User: The target is a DUF3263 domain-containing protein from Nocardia, and the binder is a nanobody.
Target sequence: MNQMETELLEFAVAWAPYGGNDDEAFVRFGLSSVQFHARLLRLLHGPAAHVLTHATRAALHRQCSDRLRHVRYENDRPA
Starting binder sequence: QVQLQESGGGLVQPGGSLRLSCAASGRTDNVYLTSWFRQAPGKEREFVAVASWRSGGTFYADSVQGRFTVSRDDAKNTVYLQMNSLKPEDTAVYYCAILKKLEPFNFYNYWGQGTQVTVSS

Folding the sequences together gives this model.
């Protein structure tokens, strides 16, 4: 896991008890809500997730599901 | 590693205002979040507010939204909770906390000793 991915996952872990913080994620990483959560979901499905507790992984999966729920219904997506 | 000292509590009438301070000393590198919790007698400690340590990202409990504001003075390493339109239900001991990263993915909450806020006519 590179340094960018580490910072992104640590940010997500820190904000997980509060349901995330999309505005701060944009300030810190330059990522929209969809971009941030797509990357977070990829990390949660990879080996990096093994450093997290089961509770934290579950909370972050729910957060990603909530933020990405409507993406599958739109084919014209900006960056 | 880091010490937190709250101040500014006291007795105030309903509808009044108070500003709590939380002064941080010691090692404040790798601090991610600062937060306020409160605990009334016989109740569990409850979340009040959270803010990013270095930026303005904030989030509030529903019961205080629109009445309480978190701010920070970076030069003084001090966090504030401005409490307006106080109600008897806000009576509690208020605690500040910071979330600090000690090692990769290893976060620890440091807590202050608390300051009493009493809202009563």
């Amino acid at each position: 896991m590179n340094q960018m991915e580490t910072e992104l996952l640590e940010f997500a872990v820190a904000w997980a008890p509060y349901g995330g913080n999309d505005d701060e994620a944009f300030v810190r990483f330059g990522l929209s809500s969809v971009q941030f959560h797509a990357r977070l979901l990829r990390l949660l499905h990879g080996p990096a997730a093994h450093v997290l507790t089961h509770a934290t992984r579950a909370a972050l999966h729910r957060q990603c599901s909530d933020r990405l729920r409507h993406v599958r219904y739109e084919n014209d997506r900006p960056a | 590693q880091v010490q937190l000292q709250e101040s500014g509590g006291g007795l105030v009438q309903p509808g009044g205002s108070l500003r709590l301070s939380c002064a941080a000393s010691g090692r404040t590198d790798n601090v991610y979040l600062t937060s306020w919790f409160r605990q009334a007698p016989g109740k569990e400690r409850e979340f009040v507010a959270v803010a990013s340590w270095r930026s303005g990202g904030t989030f509030y409990a529903d019961s205080v939204q629109g009445r309480f504001t978190v701010s920070r003075d970076d030069a003084k390493n001090t966090v504030y909770l401005q409490m307006n339109s106080l109600k008897p239900e806000d009576t509690a001991v208020y605690y500040c906390a910071i979330l600090k990263k000690l090692e990769p993915f290893n976060f620890y909450n440091y807590w202050g000793q608390g300051t009493q806020v009493t809202v009563s006519s």
Everything said here about binding rests on a computed prediction of the interface, and the structures are modelled too; none of it has been measured. Residues are numbered straight along each chain. Take S55A + F105L on the starting design. In which direction is affinity predicted to shift?

Model: In the starting design, the binder's S55, in CDR2, hydrogen-bonds to the target's E24. Its F105, in CDR3, packs against the target's M1, T6, L9, E10 and V51, and its backbone hydrogen-bonds to E10. The predicted direction is downward, by a plain margin, so the starting design remains the best design so far. A55 only grazes E24, and L105 keeps L9, E10, V51 and the backbone bond but loses M1 and T6. Nearby, F107 no longer packs on A14. The likely reason is lost contact: alanine cannot hydrogen-bond through its side chain, and leucine is smaller than phenylalanine. The variant cannot say which change costs more.

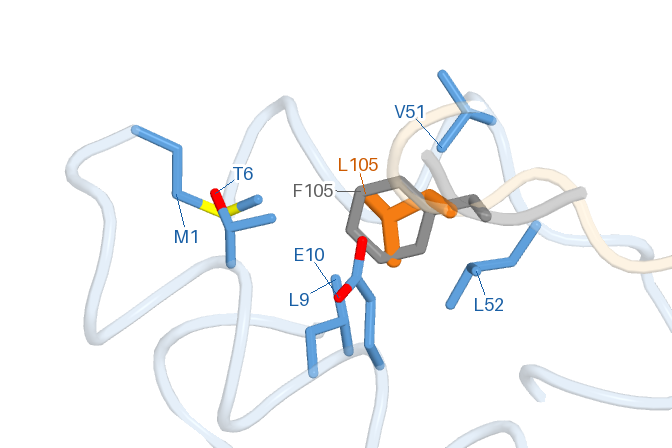
Close-up of F105L, with the old side chain gray, the new one orange and the target's M1, T6, L9, E10, V51 and L52 blue. Only one of the repeated predictions is pictured each time, with dashes for its possible hydrogen bonds; the text counts only contacts that most of the models share.

User: Next, A51S + P104D on that same starting design. Is predicted binding increased, decreased or unchanged?

Model: Both old residues are marginal: the binder's A51 lightly touches the target's W15, and its P104 lightly touches E10. The prediction is unchanged, so neither change is carried forward. S51 still grazes W15, while D104 now sits near V51 instead of E10. Around them, the binder's Y32 gains packing on F11 and a side-chain hydrogen bond to that residue's backbone, but L33 loses Y18 and F105 loses its backbone bond to E10. These gains and losses may roughly cancel.

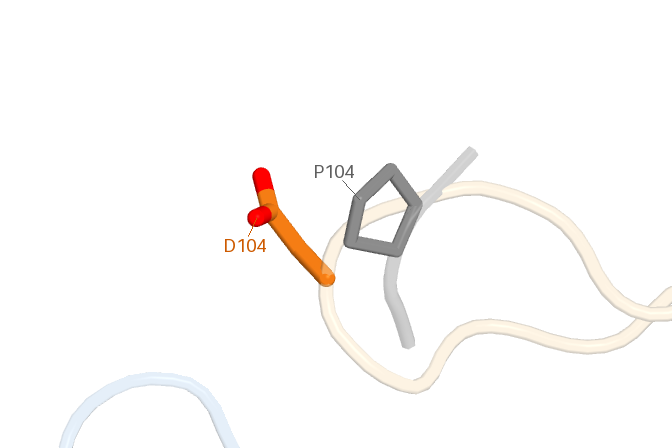
Close-up of P104D, with the old binder laid onto the new pose and no target residue near enough to be drawn.

User: What about S52Q + K101F? Would the variant be predicted to bind any differently from the best design so far?

Model: The binder's S52, in CDR2, packs on the target's E24 and hydrogen-bonds to it. K101, in CDR3, packs on E10 and forms a salt bridge with it. Yes, the variant is predicted to bind much more weakly, and the starting design stays in place. The model gives no dependable placement for the new side chains, so their contacts can't be read. One probable factor is charge: phenylalanine cannot replace lysine's salt bridge to an acid. How much S52Q adds is unknown.

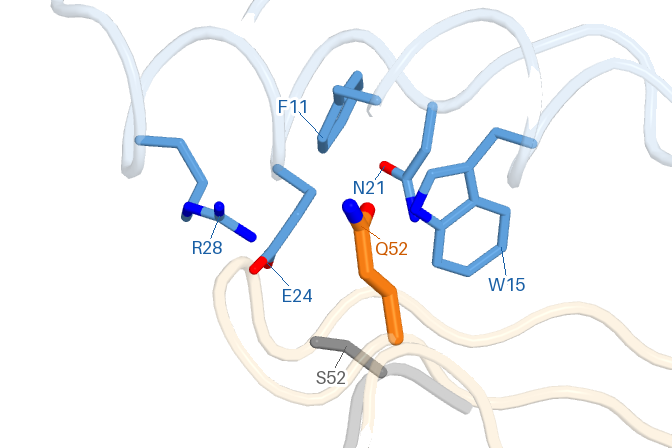
Close-up of S52Q, with the variant laid onto the earlier design's pose and the target's F11, W15, N21, E24 and R28 shown.

User: Now V50L + S55D, again on the starting design. How would you characterise the predicted effect?

Model: V50 is a CDR2 residue packed on the target's W15 and Y18, and S55 is the one hydrogen-bonded to E24. The predicted effect is strongly unfavourable, and the best design so far doesn't change. No trustworthy new contacts come with it. D55 would put a negative charge where the serine met the negative E24, so repulsion is a reasonable suspicion. L50 is bulkier than valine and may contribute as well; the pair can't be separated.

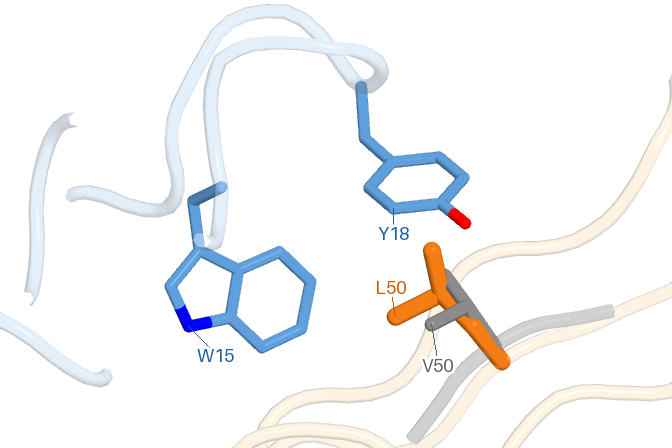
Close-up of V50L, with the variant laid onto the earlier design's pose beside the target's W15 and Y18.

User: Would S35G + F59E be expected to strengthen the binder's grip?

Model: S35, in CDR1, has no steady contact with the target in the starting design. F59, in CDR2, packs on the target's Y18. No, the grip is predicted to weaken greatly, and both changes are dropped. The modelled pose is too uncertain to show what G35 and E59 do. The likelier culprit is E59, since a charged side chain is a poor substitute for an aromatic one against tyrosine, but S35G was never tried without it.

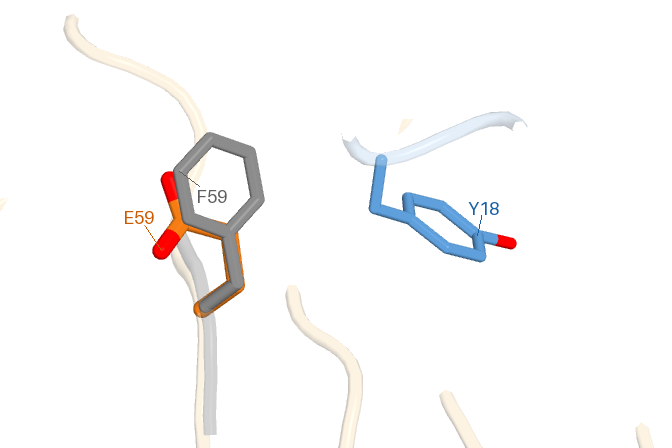
Close-up of F59E, with the variant laid onto the earlier design's pose beside the target's Y18.

User: What consequence would Y32F + F105W be predicted to have?

Model: The binder's Y32, in CDR1, hydrogen-bonds to the target's E10 and packs on A14. F105 has the broad contact already described, across M1, T6, L9, E10 and V51. Binding is predicted to become plainly weaker, so the starting design is still the best design so far. The new contacts can't be read with confidence. Phenylalanine lacks the hydroxyl that lets tyrosine hydrogen-bond, which may account for part of the loss; tryptophan's greater bulk at 105 may account for some too.

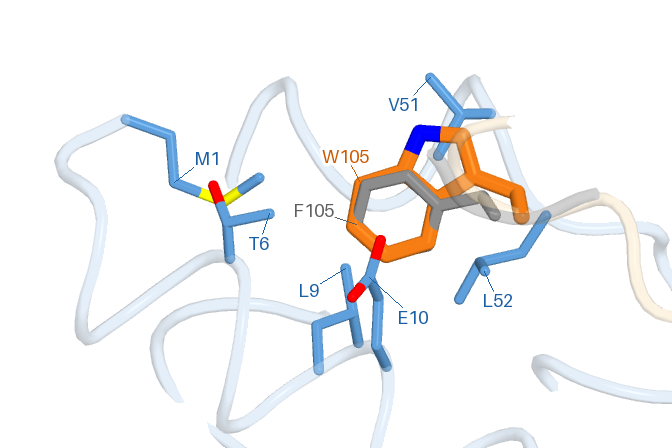
Close-up of F105W, with the target's M1, T6, L9, E10, V51 and L52 shown.

User: Try S55F + F105Y on the starting design. Which way is affinity predicted to go?

Model: This variant replaces the serine that hydrogen-bonds to the target's E24 and, once more, the phenylalanine lying across L9, E10, V51 and their neighbours. Affinity is predicted to go down, and by a lot, leaving the best design so far as it was. The model can't place either new side chain reliably. F55 is large and nonpolar where a small polar residue met an acid, a plausible source of trouble. What F105Y does alone remains open.

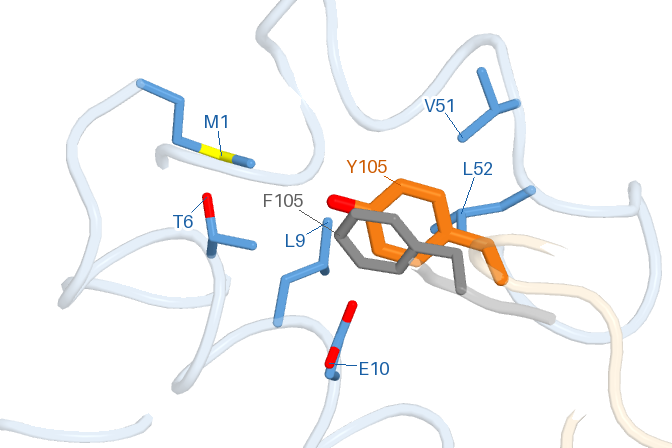
Close-up of F105Y, with the target's M1, T6, L9, E10, V51 and L52 shown.

User: And S35N + F105N: increased, decreased or unchanged binding?

Model: S35 makes no steady contact with the target at this stage, whereas F105 makes its wide nonpolar contact and its backbone bond to E10. Binding is predicted to be greatly decreased, and neither asparagine is kept. There is no reliable pose from which to list new contacts. Asparagine is small and polar, so N105 probably can't replace the packing of phenylalanine on L9 and V51. S35N could also be at fault.

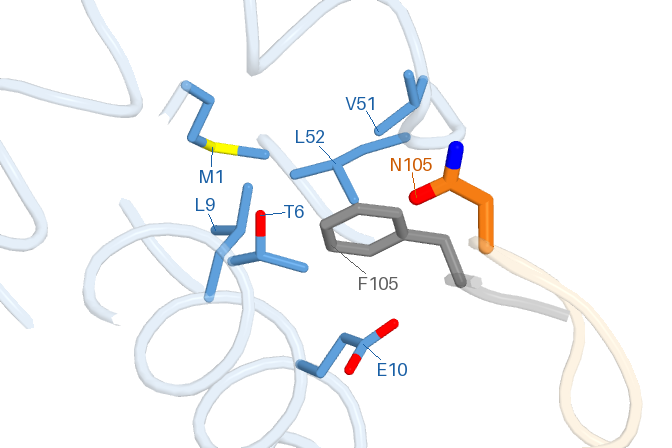
Close-up of F105N, with the variant laid onto the earlier design's pose and the target's M1, T6, L9, E10, V51 and L52 shown.

User: Would V50P + S55K be predicted to leave binding any different from the best design so far?

Model: V50 packs on the target's W15 and Y18, and S55 hydrogen-bonds to E24. Yes, binding is predicted to be far weaker, so both original residues stay. Again, the modelled contacts are too unsure to report. Lysine's positive charge ought to suit E24, so charge alone doesn't explain the result. Proline restricts the backbone and may disturb this loop, though that is only an inference.

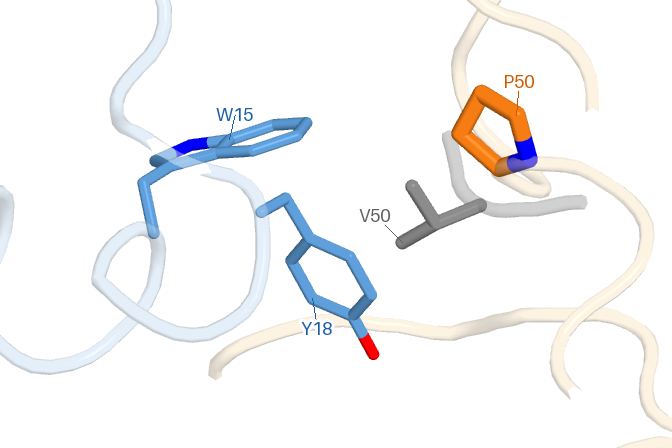
Close-up of V50P, with the variant laid onto the earlier design's pose beside the target's W15 and Y18.

User: Next is Y32R + G57I. How is its effect on binding characterised?

Model: Y32 hydrogen-bonds to the target's E10 and packs on A14. G57, in CDR2, has only light contact with W15, N21 and E24. The prediction is unfavourable, a plain loss, and the starting design is retained. Neither R32 nor I57 has a placement firm enough to interpret. I57 brings a nonpolar side chain close to the acidic E24, with nothing to pair with its charge, which may be part of the problem. The share due to Y32R is unknown.

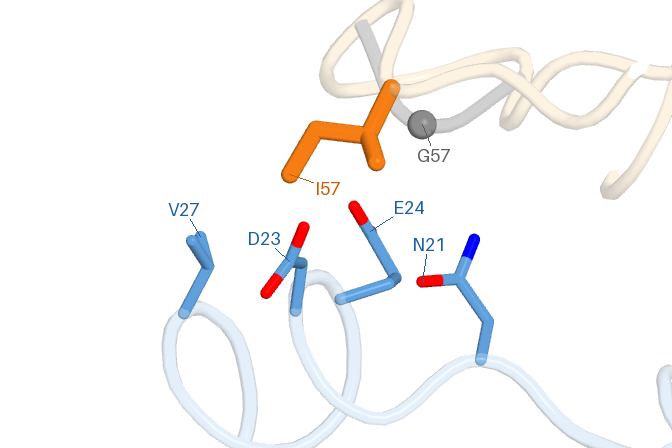
Close-up of G57I, with the target's N21, D23, E24 and V27 shown.

User: Would K101F + F107Y be predicted to strengthen the grip?

Model: K101 has its salt bridge with the target's E10, and its CDR3 neighbour F107 packs on E10, V13 and A14. No, the predicted grip is much weaker, and the starting design remains the best design so far. The new side chains have no settled position in the model. As with the earlier variant carrying K101F, losing the positive charge opposite E10 is a likely contributor. Whether F107Y does harm can't be told from this pair.

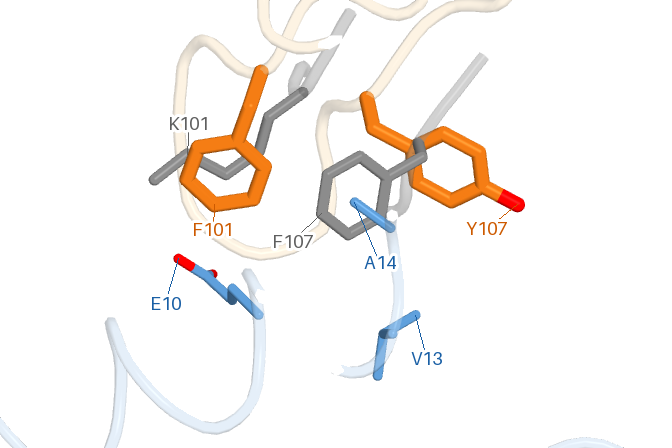
Close-up of K101F and F107Y, with the variant laid onto the earlier design's pose beside the target's E10, V13 and A14.

User: Take S52D + F105L on the starting design. What is the predicted consequence?

Model: S52 packs on and hydrogen-bonds to the target's E24, and F105 spans M1, T6, L9, E10 and V51. Binding is predicted to become plainly stronger. Both changes are carried forward, and this variant becomes the best design so far. L105 packs on L9, E10 and V51 and keeps the backbone bond to E10. D52, however, lies near E24 with the same negative charge, and the binder's R54 now sits near the target's R28, also a like-charge pairing. The contacts don't explain the gain. F105L also appeared in the weaker variant with S55A, so its effect can't be judged apart from its partner.

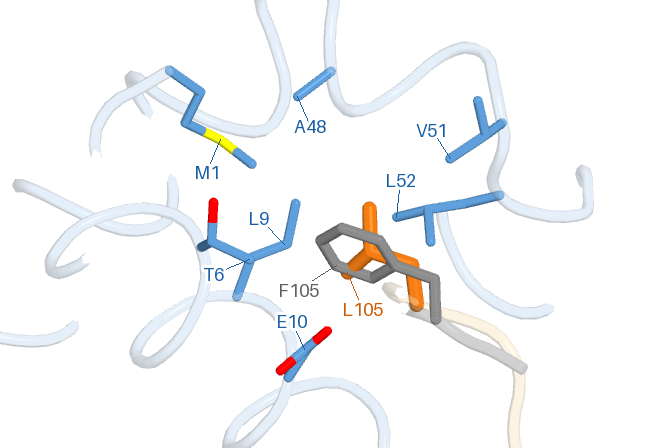
Close-up of F105L, with the target's M1, T6, L9, E10, A48, V51 and L52 shown.

User: With D52 and L105 in place, consider D52E + G57Y. In which direction is affinity predicted to move?

Model: D52 sits near the like-charged E24 of the target, and G57 lightly touches W15 and E24. The predicted movement is sharply downward, so D52 and G57 are kept. The pose is too doubtful to yield new contacts. Glutamate keeps the negative charge of aspartate but is longer, and tyrosine is far larger than glycine, so crowding is possible. The result doesn't show which change matters more.

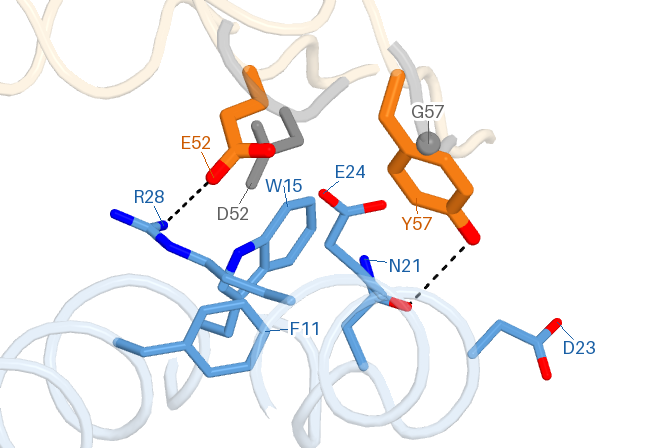
Close-up of D52E and G57Y, with the target's F11, W15, N21, D23, E24 and R28 shown.

User: Now G57R + N109L on the best design so far. Increased, decreased or unchanged?

Model: G57 has its light contact with the target's W15 and E24, while N109, in CDR3, has no steady contact. Binding is predicted to be increased, by a plain margin. Both changes are carried forward. R57 forms a salt bridge with E24 and packs on V27; L109 just reaches Y18. The binder's S35 gains packing and a hydrogen bond on Y18, and D52 packs on W15. In exchange, Y32 and L33 lose A14, and F59 loses Y18. The opposite charges of R57 and E24 are a likely source of the gain, though N109L came along with it.

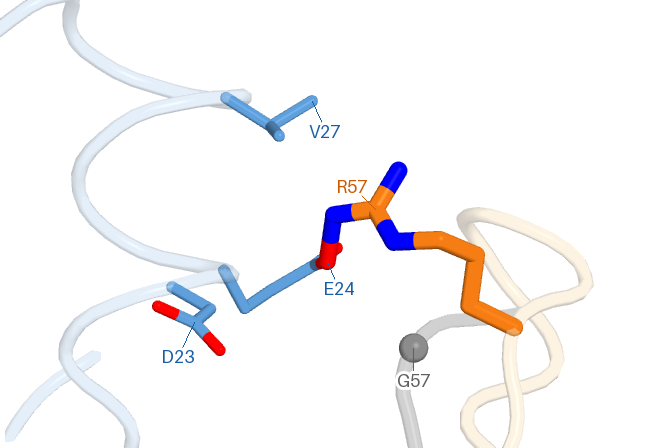
Close-up of G57R, with the target's D23, E24 and V27 shown.

User: Would L33F + W53R make the binder bind any differently, by prediction?

Model: L33, in CDR1, now packs on the target's W15 and Y18. W53, in CDR2, has no steady contact. Yes, somewhat more strongly: the predicted improvement is plain, and F33 and R53 join the best design so far. F33 packs on A14 as well as W15 and Y18, R53 still makes no steady contact, and D52 loses its packing on W15. The larger aromatic side chain at 33 probably helps by covering more of this nonpolar patch. Any part played by W53R isn't visible in the contacts.

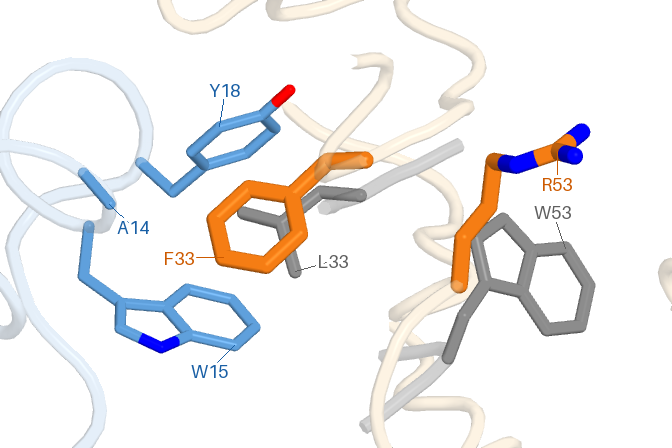
Close-up of L33F and W53R, with the target's A14, W15 and Y18 shown.

User: How would E103G + Y108E be characterised?

Model: Both are CDR3 residues without steady contact with the target. The predicted effect is favourable, again plainly so, and G103 and E108 are carried forward. Neither new residue touches the target steadily. Elsewhere, Y32 packs on A14 and L105's backbone hydrogen-bonds to E10, contacts absent just before. Any benefit is therefore probably indirect, but the contacts don't show how it arises or which change brings it.

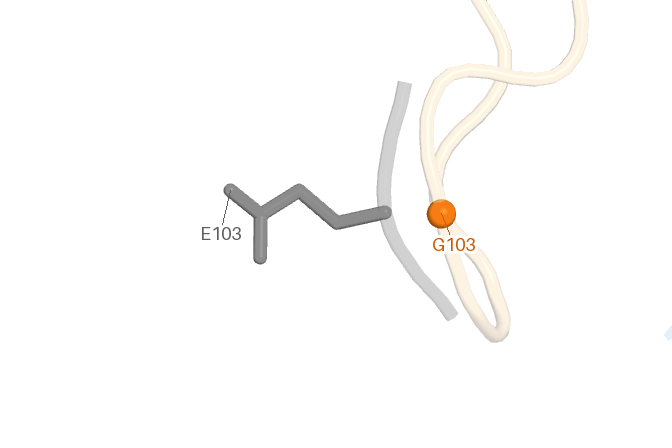
Close-up of E103G, with no target residue near enough to be drawn.

User: Is V31I + R54S predicted to strengthen the grip of this design?

Model: V31, in CDR1, has no steady contact, and R54, in CDR2, sits near the target's R28, positive beside positive. No, binding is predicted to stay about where it was, and the best design so far keeps V31 and R54. I31 and S54 both lack steady contact. Removing the like-charge pairing brings no predicted gain, which suggests that it costs little here, unless V31I hides a benefit.

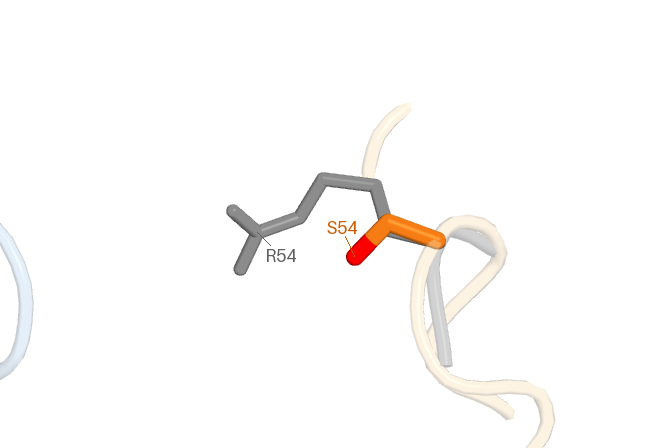
Close-up of R54S, with no target residue near enough to be drawn.

User: And what consequence is predicted for T34S + T58N?

Model: T34, in CDR1, and T58, in CDR2, make no steady contact with the target. The predicted consequence is none, so both threonines stay. S34 and N58 are equally free of steady contact. D52 regains packing on W15 while Y32 loses A14, a small exchange that may balance out.

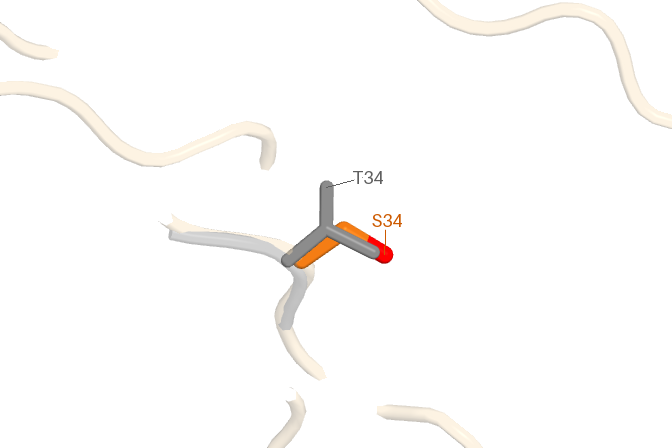
Close-up of T34S, with no target residue near enough to be drawn.

User: Which design is the overall best, and how does it compare with the start?

Model: It is the variant that gained E103G + Y108E, on top of S52D, F105L, G57R, N109L, L33F and W53R. Its predicted binding is far stronger than that of the starting design, and its modelled interface is confident.
Final binder sequence: QVQLQESGGGLVQPGGSLRLSCAASGRTDNVYFTSWFRQAPGKEREFVAVADRRSGRTFYADSVQGRFTVSRDDAKNTVYLQMNSLKPEDTAVYYCAILKKLGPLNFELYWGQGTQVTVSS

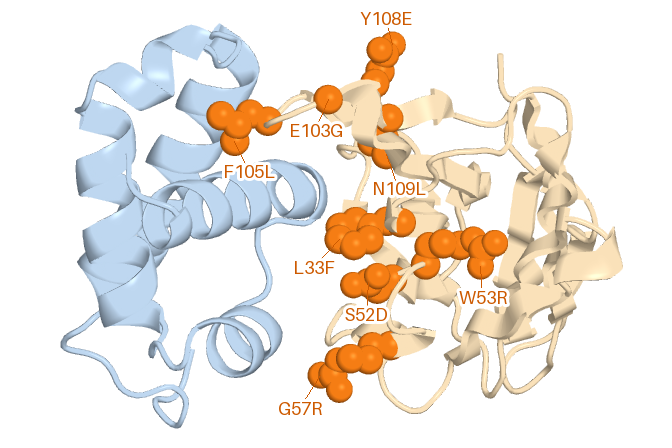
The whole final complex, with the target pale blue, the binder pale orange and the side chains that differ from the start as orange spheres.

User: So what does this target want from a binder?

Model: The predictions favor a nonpolar, largely aromatic surface against the target's A14, W15 and Y18, flanked by positive charges for its two acids, E10 and E24.

In the final model, the binder's F33, V50, F37 and F47 serve that central patch, with Y32 and L99 on A14. F33 is the best-supported choice at 33, though it arrived with W53R. V50 is best left alone: leucine and proline both came with large predicted losses, each alongside a change at S55. F59 now packs on W15, N21 and E24, and a glutamate there is best avoided. S35 hydrogen-bonds to Y18; glycine and asparagine there both appeared in much weaker variants, again with partners.

For the acids, keep K101 opposite E10 and R57 opposite E24. Both variants with K101F fell far behind, and at 57 only arginine was in a predicted improvement, while isoleucine and tyrosine were in losing pairs. F107 packs on E10, V13 and A14 and is worth keeping, although its one replacement was tried only with K101F.

At 105, a nonpolar side chain for L9 and V51 seems to fit. Leucine works in the final design but lost alongside S55A; tryptophan, tyrosine and asparagine appeared only in weaker variants. S55 is also safest unchanged, since alanine, aspartate, phenylalanine and lysine all came with losses, even though its bond to E24 isn't among the final contacts.

D52 calls for caution. It belongs to the best design despite lying near the like-charged E24, so it doesn't show that negative charge is welcome there generally. Likewise, the changes at 53, 103, 108 and 109 came with predicted gains that their own contacts hardly explain. They are reasonable to keep, but weak grounds for a rule.